# Mutating a minibinder against ATP synthase subunit F

The target was bacterial ATP synthase subunit F.

Target sequence: MNKIYLIGDMHTVSAFRLAGVAGVVSDKTGVADCLEDVIAKGDAGIVAITSELAREIQEKITAMALSGALPVIVEIPGIDDAEGFGMSALGYVSEALGIAL

Starting binder sequence: SSSSEEKKAKLEDILLILAPKGIEAFSKKSKNEEDKEWFAEDFESIAEIIKSKDGDELEEILKELN

Structure prediction before any mutation:
């Protein structure tokens, strides 16, 4: 349980694949299945999911966070997101997008 | 269309979110110290790869995907 996977849009996944991160390209309709496929691999400890896709399956992510099951899910911005990280009024809310309030 | 340096900076910023949150969340659910060390090493390796990339290399690959 020591592998990092990233689920996101094509630009985000492709950029992180250059850095050696195992990535899965998905859209809103496929993200639930993509997550299940990653879990089924059996070696995932950390799964990063871009915020847009994570919102689509928020209920499942919340349930996993509460259950104590691995992998852990971390919400991340996509590479093409217009807003930065740790923003002004959204700075403390950006933790909420990562389910870390 | 952002500059290649802008894309590289965004990757580094995303990693600064992902690494600490991922390791912290993993540590709450697992006592496996070896896996925690692997994640720390993996994230450091990823960070080094991103730093070593020329911004033009990143932009070229992202252009091919458009």

All structures and changes in binding described here were predicted by computation, and none was checked by measurement.

## Round 1: K21E and I49S

With K21E and I49S, the binder was predicted to bind about as well as the starting design, which remained the reference. In helix 1, Glu21 kept the lysine's contact with target Val74 and added a hydrogen bond to target Tyr92. In helix 2, Ser49 still reached target Ala19, as isoleucine had. Both contacts survived, which may explain why a charge reversal and a smaller side chain were tolerated.

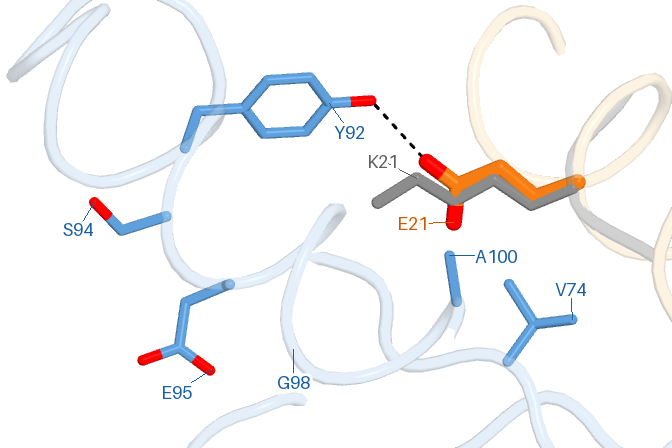
K21E near target Val74 and Tyr92, with the old side chain gray, the new one orange and target residues blue. In every panel, a dashed line is a polar contact in that particular model; some don't hold up in repeat predictions, and the text doesn't count them.

## Round 2: K21L and A25V

K21L and A25V, both in helix 1, were predicted to diminish binding sharply and were dropped. Lys21 and Ala25 had rested against Val74 and Val72 on a target strand. More hydrophobic residues might seem a natural match for those valines, yet the variant could not be placed reliably on the target, leaving no contacts to explain the loss.

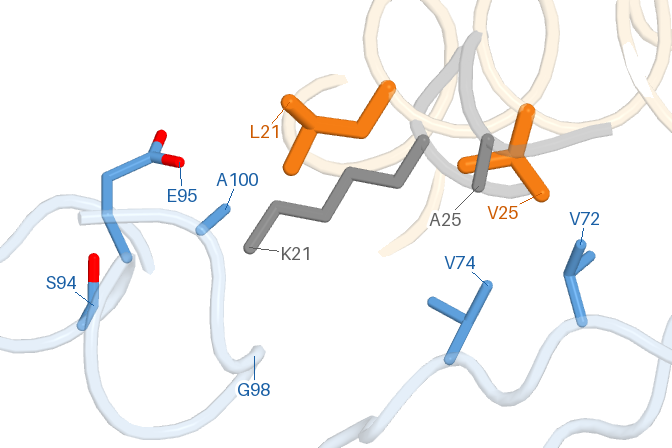
K21L and A25V overlaid on the reference pose, near target Val72 and Val74.

## Round 3: I17L and I61F

The pair I17L and I61F was computed to be roughly neutral and was not kept. Ile17 had leaned on Pro77 and Phe85 in a target loop, whereas Leu17 only grazed the stretch from Glu75 to Pro77. In helix 3, Phe61 retained the contact with target Leu18 and extended to target Ser14. A small loss and a small gain may have cancelled.

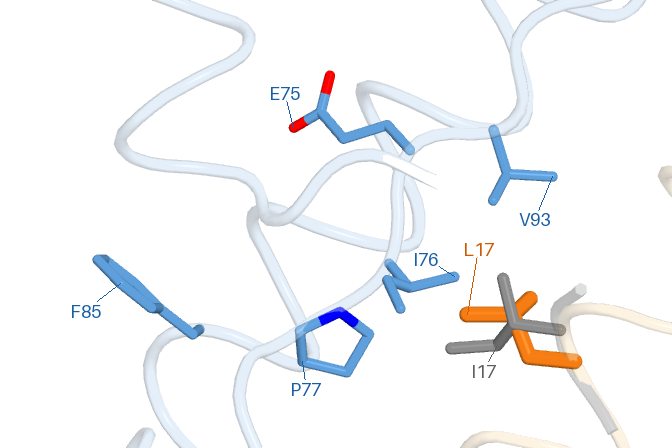
I17L beside target Glu75, Ile76, Pro77 and Phe85.

## Round 4: F43E and L62F

Carrying F43E and L62F, the binder underperformed badly in silico and was discarded. Phe43 in helix 2 had covered the target strand residues Ile4 and Ile46, while Leu62 in helix 3 had met target His11. No dependable bound structure emerged. Burying a carboxylate against isoleucines would be costly, making F43E a plausible cause, although the bulkier Phe62 could also have contributed.

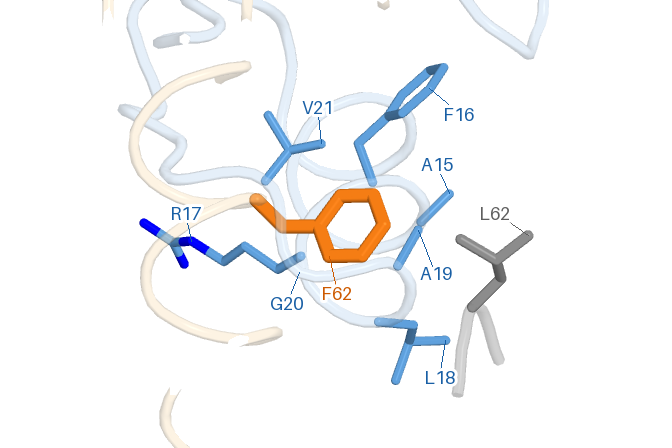
L62F overlaid on the reference pose, near target Ala15, Phe16 and Leu18.

## Round 5: I50A and L62G

I50A with L62G was computed to be unfavorable, so the reference stood. Ala50 hardly reached target Ala19, which Ile50 had contacted, and Gly62 lost the leucine's hold on target His11. The salt bridge from binder Lys7 to target Asp80 also disappeared. Both mutations removed hydrophobic surface, and glycine may have loosened helix 3; new contacts elsewhere apparently did not compensate.

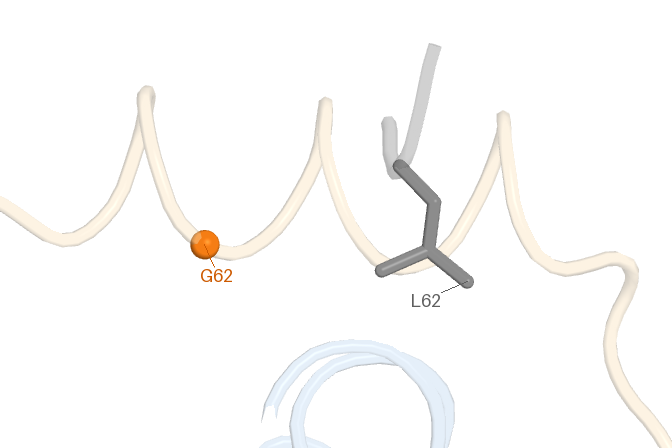
L62G with the earlier binder overlaid on the new pose, and no target residue near enough to draw.

## Round 6: S30D and F39M

After S30D and F39M, the binder was predicted to bind far worse, and neither was retained. Phe39 in helix 2 had spanned target Asn2, Lys3, Ile4, Gly45 and Ile46; methionine lost Lys3 and Gly45. In a binder loop, Asp30 gave up the serine's faint contact with target Leu70, and neighboring Lys29 lost its hydrogen bond to the backbone of target Ala69. Either losing the broad ring or disturbing the loop could have been responsible.

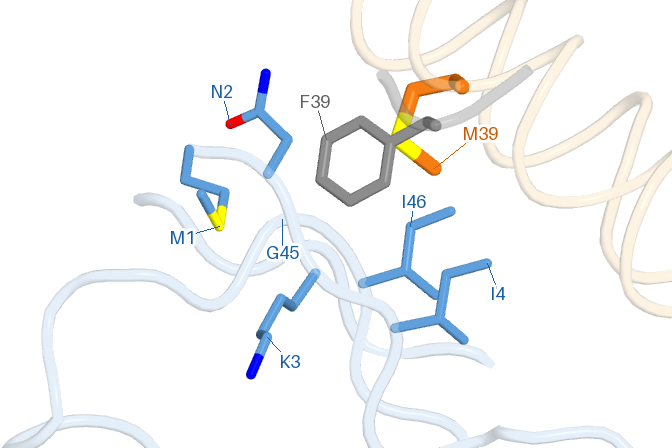
F39M among target Asn2, Lys3, Ile4, Gly45 and Ile46.

## Round 7: F26L and S30L

The mutations F26L and S30L were computed to be strongly unfavorable and were set aside. Phe26 in helix 1 had lain against target Gly45 and Leu70, but leucine contacted target Ile46 and Val72 instead. Leu30 only brushed target Leu70, like the serine before it. A flat ring may fit especially well over glycine, which has no side chain, though position 30 had again changed too.

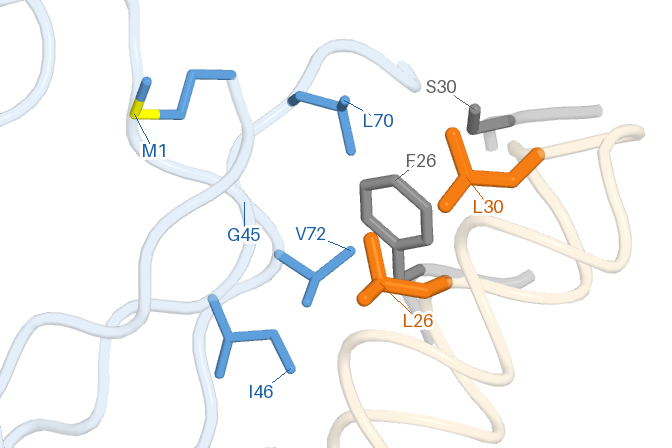
F26L and S30L near target Gly45, Ile46, Leu70 and Val72.

## Round 8: K7Y and I14F

K7Y and I14F in helix 1 were predicted to diminish binding greatly, leaving the reference unchanged. Tyr7 stayed against target Ile79 but exchanged the salt bridge to target Asp80 for a hydrogen bond to target His11. Ile14 had nestled among target Phe16, Ile76 and Pro77; phenylalanine traded Pro77 for Phe85. Binder Lys53 and Leu62 lost their contacts with target Leu18 and His11, respectively, suggesting that added bulk had shifted the fit.

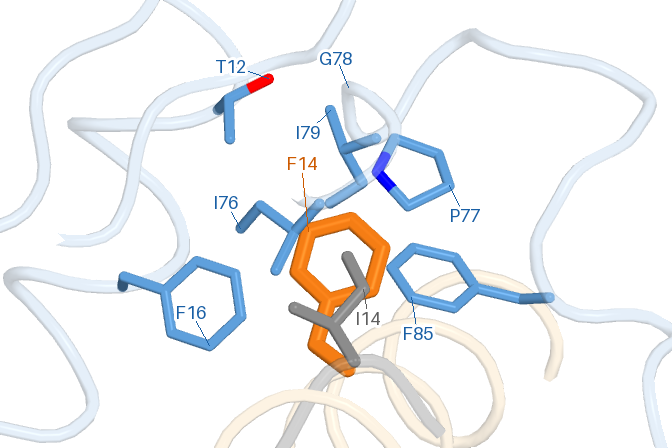
I14F among target Phe16, Ile76, Pro77 and Phe85.

## Round 9: I14F and A25E

Combined with A25E, I14F gave a binder that underperformed by a wide margin in silico and was not kept. Glu25 touched target Val72, as alanine had. Phe14 retained only target Phe16, and binder Leu18 lost contact with target Ile76. I14F was never tested alone, but its presence in both this round and the previous one suggested that the site was too tight for a ring.

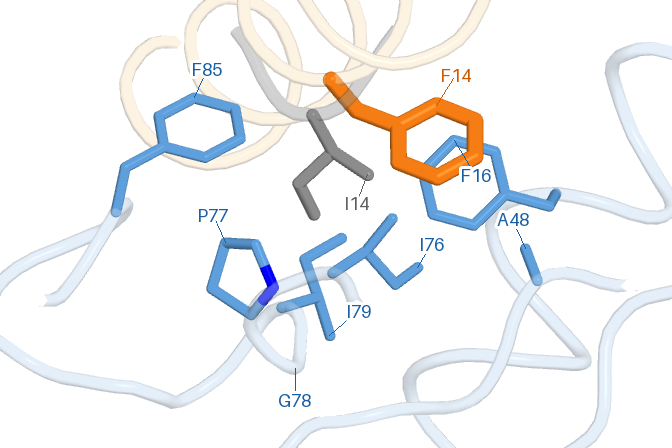
I14F near target Phe16, Ile76 and Pro77.

## Round 10: L16K and I61F

L16K and I61F left predicted binding essentially unchanged, and the reference held. Position 16 in helix 1 had no persistent target contact as either leucine or lysine, so the charge probably stayed in solvent. Phe61 again added target Ser14 to its contact with target Leu18. As in round 3, the wider contact came with no net benefit.

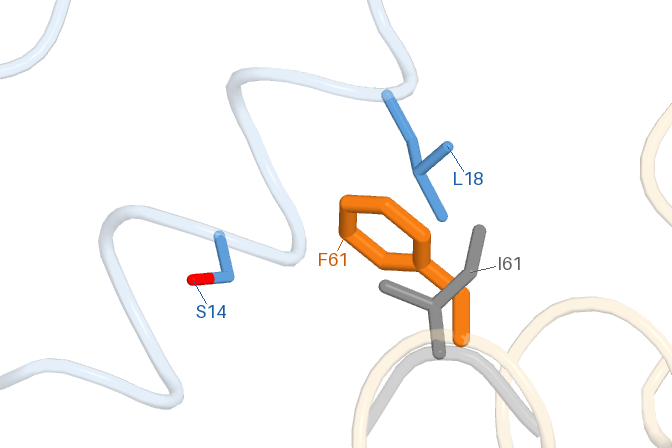
I61F against target Ser14 and Leu18.

## Round 11: L11Q and W38S

The variant with L11Q and W38S was predicted to bind much worse and was dropped. Leu11 in helix 1 had occupied a hydrophobic patch formed by target Ala15, Phe16 and Ile79, and Trp38 in helix 2 had rested on target Asn2. The variant's binding position was uncertain. A polar amide in that patch was a likely liability, as was losing the large indole ring.

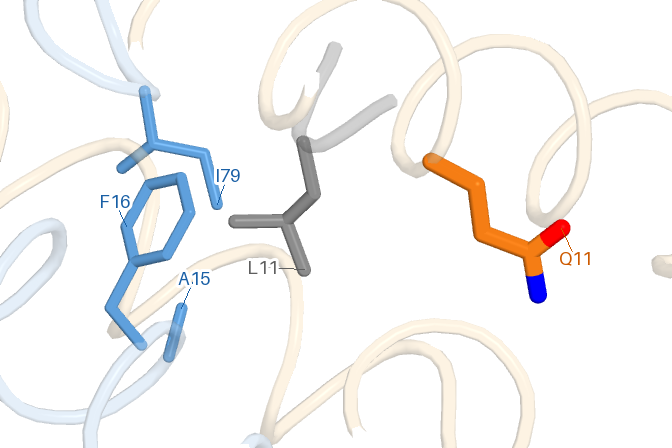
L11Q overlaid on the reference pose, near target Ala15, Phe16 and Ile79.

## Round 12: D13F and F43Y

Introducing D13F and F43Y was computed to be highly unfavorable, and the reference stayed. Asp13 in helix 1 had only skimmed target Phe85, whereas Phe43 had covered target Ile4 and Ile46. No trustworthy complex was obtained. The tyrosine hydroxyl may have lacked room or a hydrogen-bond partner, echoing the polar substitution in round 4, but D13F could not be excluded.

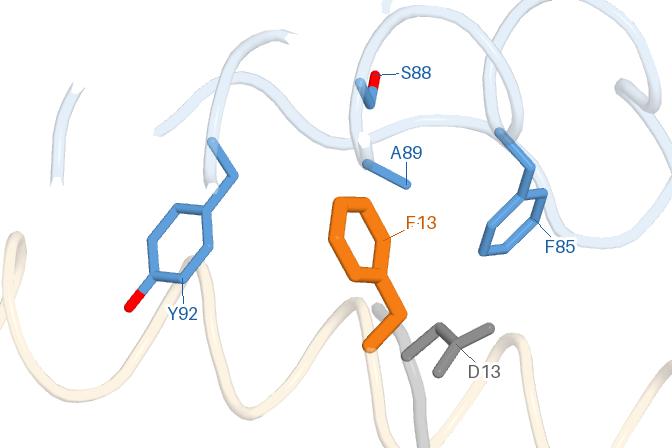
D13F near target Phe85, Ala89 and Tyr92.

## Round 13: K10R and I50L

K10R together with I50L performed on a par with the reference in silico and was not adopted. In helix 1, Arg10 kept the contact with target Ile79, reached target Phe85, and moved its hydrogen bond from the backbone of target Asp81 to that of Ile79. Leu50 preserved the contact with target Ala19 that alanine had largely lost. These conservative replacements seemed to fill the same roles.

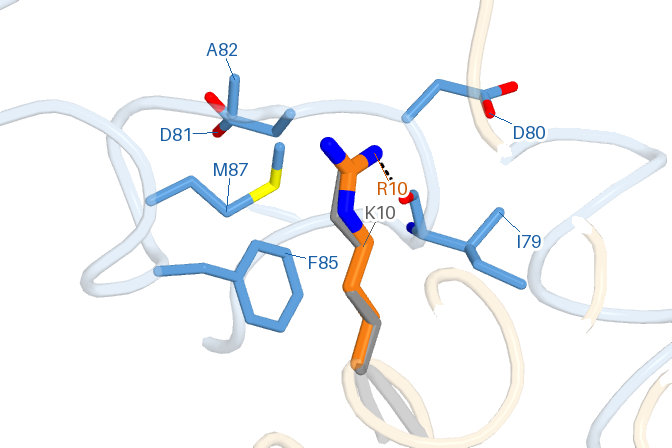
K10R beside target Ile79, Asp81 and Phe85.

## Round 14: D13Y and I61L

For D13Y and I61L, little change in binding was predicted, and neither was carried forward. Tyr13 made fuller contact with target Phe85 than aspartate had, and Leu61 took over the isoleucine's contact with target Leu18. Tolerance of a ring at position 13 pointed, indirectly, to F43Y as the more likely problem in round 12.

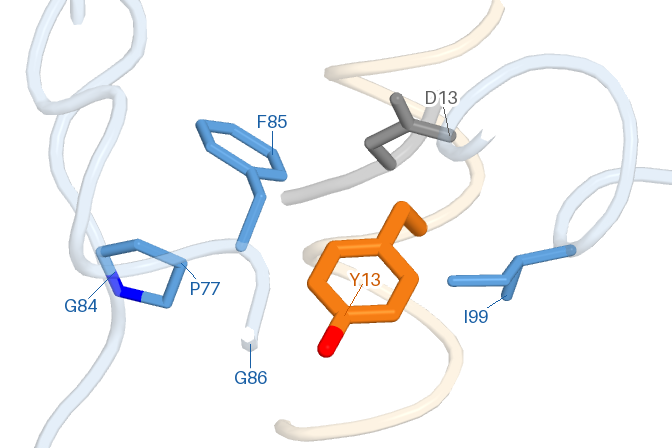
D13Y near target Pro77 and Phe85.

## Round 15: K7L and D42S

K7L and D42S were predicted to boost binding, and this variant became the reference. Leu7 remained against target Ile79 but gave up the salt bridge to target Asp80. In helix 2, Asp42 had lightly touched target Asn2 and Ile4; serine grazed only Ile4. Binder Ile14 gained contact with target Ile79 and binder Trp38 hydrogen-bonded to the backbone of target Asn2, although helix 3 lost some contacts.

Exposed salt bridges often contribute little, so leucine may have suited Ile79 better than lysine did. Removing a charge near Ile4 may also have helped, and the two effects could not be separated.

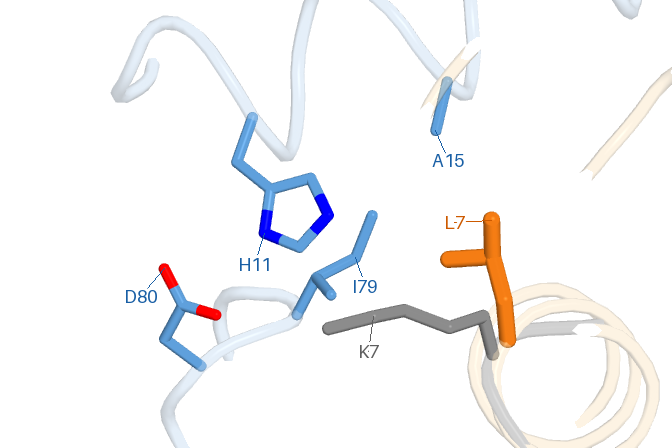
K7L near target Ile79 and Asp80.

## Round 16: S30A and I46T

With S30A and I46T added, the binder heavily underperformed the new reference in silico, and both were discarded. Binder Ile46 in helix 2 had contacted target Val21, while Ser30 had been a marginal neighbor of target Leu70. The variant had no well-defined placement. Threonine may have been too small and polar for Val21. Alternatively, serine may have supported the binder's loop, since every variant replacing it fared poorly.

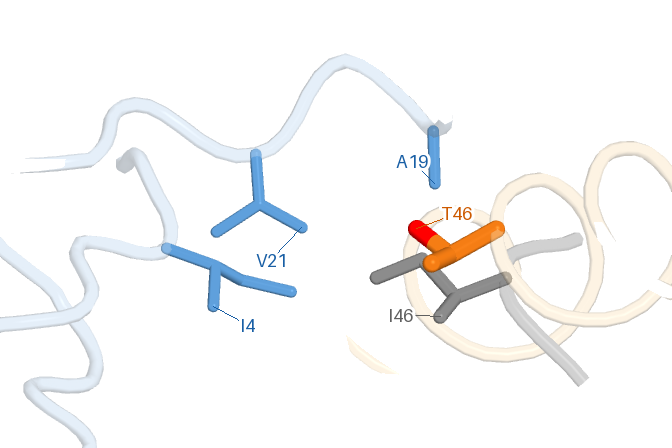
I46T near target Ile4, Ala19 and Val21.

## Round 17: A25K and K53I

The combination of A25K and K53I outperformed the reference in silico and replaced it. Lys25 kept the contact with target Val72 and added a hydrogen bond to the backbone of target Ile73. Lysine's long chain and terminal donor may suit this strand in a way that valine and glutamate could not.

In the loop after helix 2, Ile53 stayed against target Leu18 while losing the lysine's hydrogen bond to that residue's backbone. Binder Leu58 gained target Ala15, and binder Leu62 regained target His11, adding a backbone hydrogen bond. Better seating of helix 3 was thus another possible explanation.

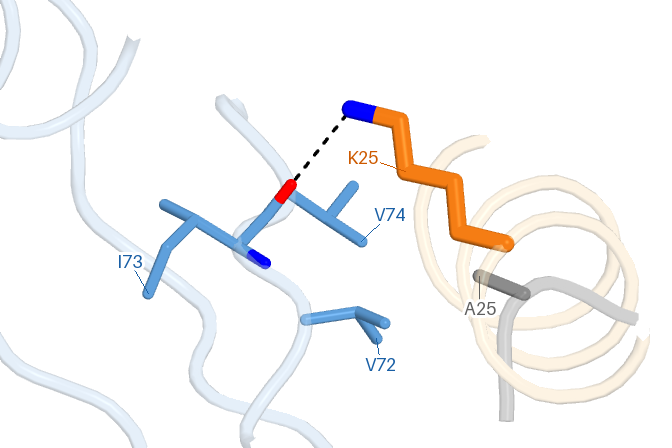
A25K alongside target Val72, Ile73 and Val74.

## Round 18: D13V and L15W

D13V and L15W in helix 1 were computed to make little difference and were not kept. Val13 added target Leu90 to the existing contact with target Phe85. Leu15 had scarcely reached target Phe16, whereas tryptophan lay against both it and target Val21. However, binder Ile50 shifted from target Ala19 to Phe16, and binder Leu62 lost its hydrogen bond to target His11, perhaps offsetting the gains.

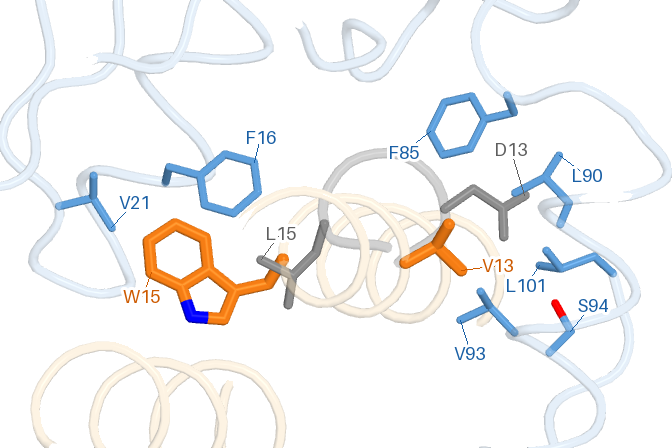
D13V and L15W near target Phe16, Val21, Phe85 and Leu90.

## The resulting design

The best design came from round 17 and carried K7L, A25K, D42S and K53I. It was predicted to bind far better than the starting binder, with a well-defined modelled interface.

Final binder sequence: SSSSEELKAKLEDILLILAPKGIEKFSKKSKNEEDKEWFAESFESIAEIIKSIDGDELEEILKELN

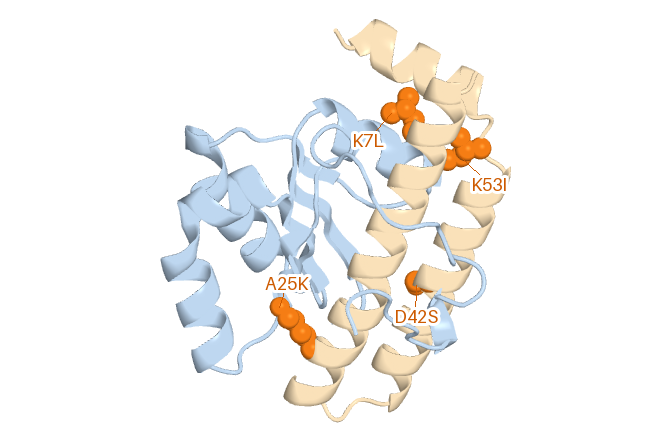
The final complex, with the target pale blue, the binder pale orange and the side chains changed from the start as orange spheres.

## What the predictions favored

The predictions favored a closely fitted hydrophobic core. In the binder, aliphatic Leu11, Ile14 and Leu18 covered the target surface around Phe16, Val74 and Ile76. Binder Phe26, Phe39 and Phe43 set rings against target Ile4, Gly45, Ile46 and Leu70. Binder Ile46, Ile50 and Leu62 supplied medium-sized nonpolar groups for target Val21, Ala19 and His11.

At the edges, the favored binder had leucine at 7 beside target Ile79, isoleucine at 53 beside target Leu18, and a small neutral residue at 42. Its Lys25 and Lys29 combined long chains for nonpolar contact with hydrogen bonds to the target backbone. Binder positions 10, 13, 15, 16, 49 and 61 accepted at least some substitutions without net gain.

Mutations came in pairs, so each individual preference remained an inference. On that basis, the predictions argued against polar groups at binder positions 11, 43 and 46, a ring at 14, loss of the rings at 26, 38 and 39, truncation at 50 and 62, and replacement of Ser30.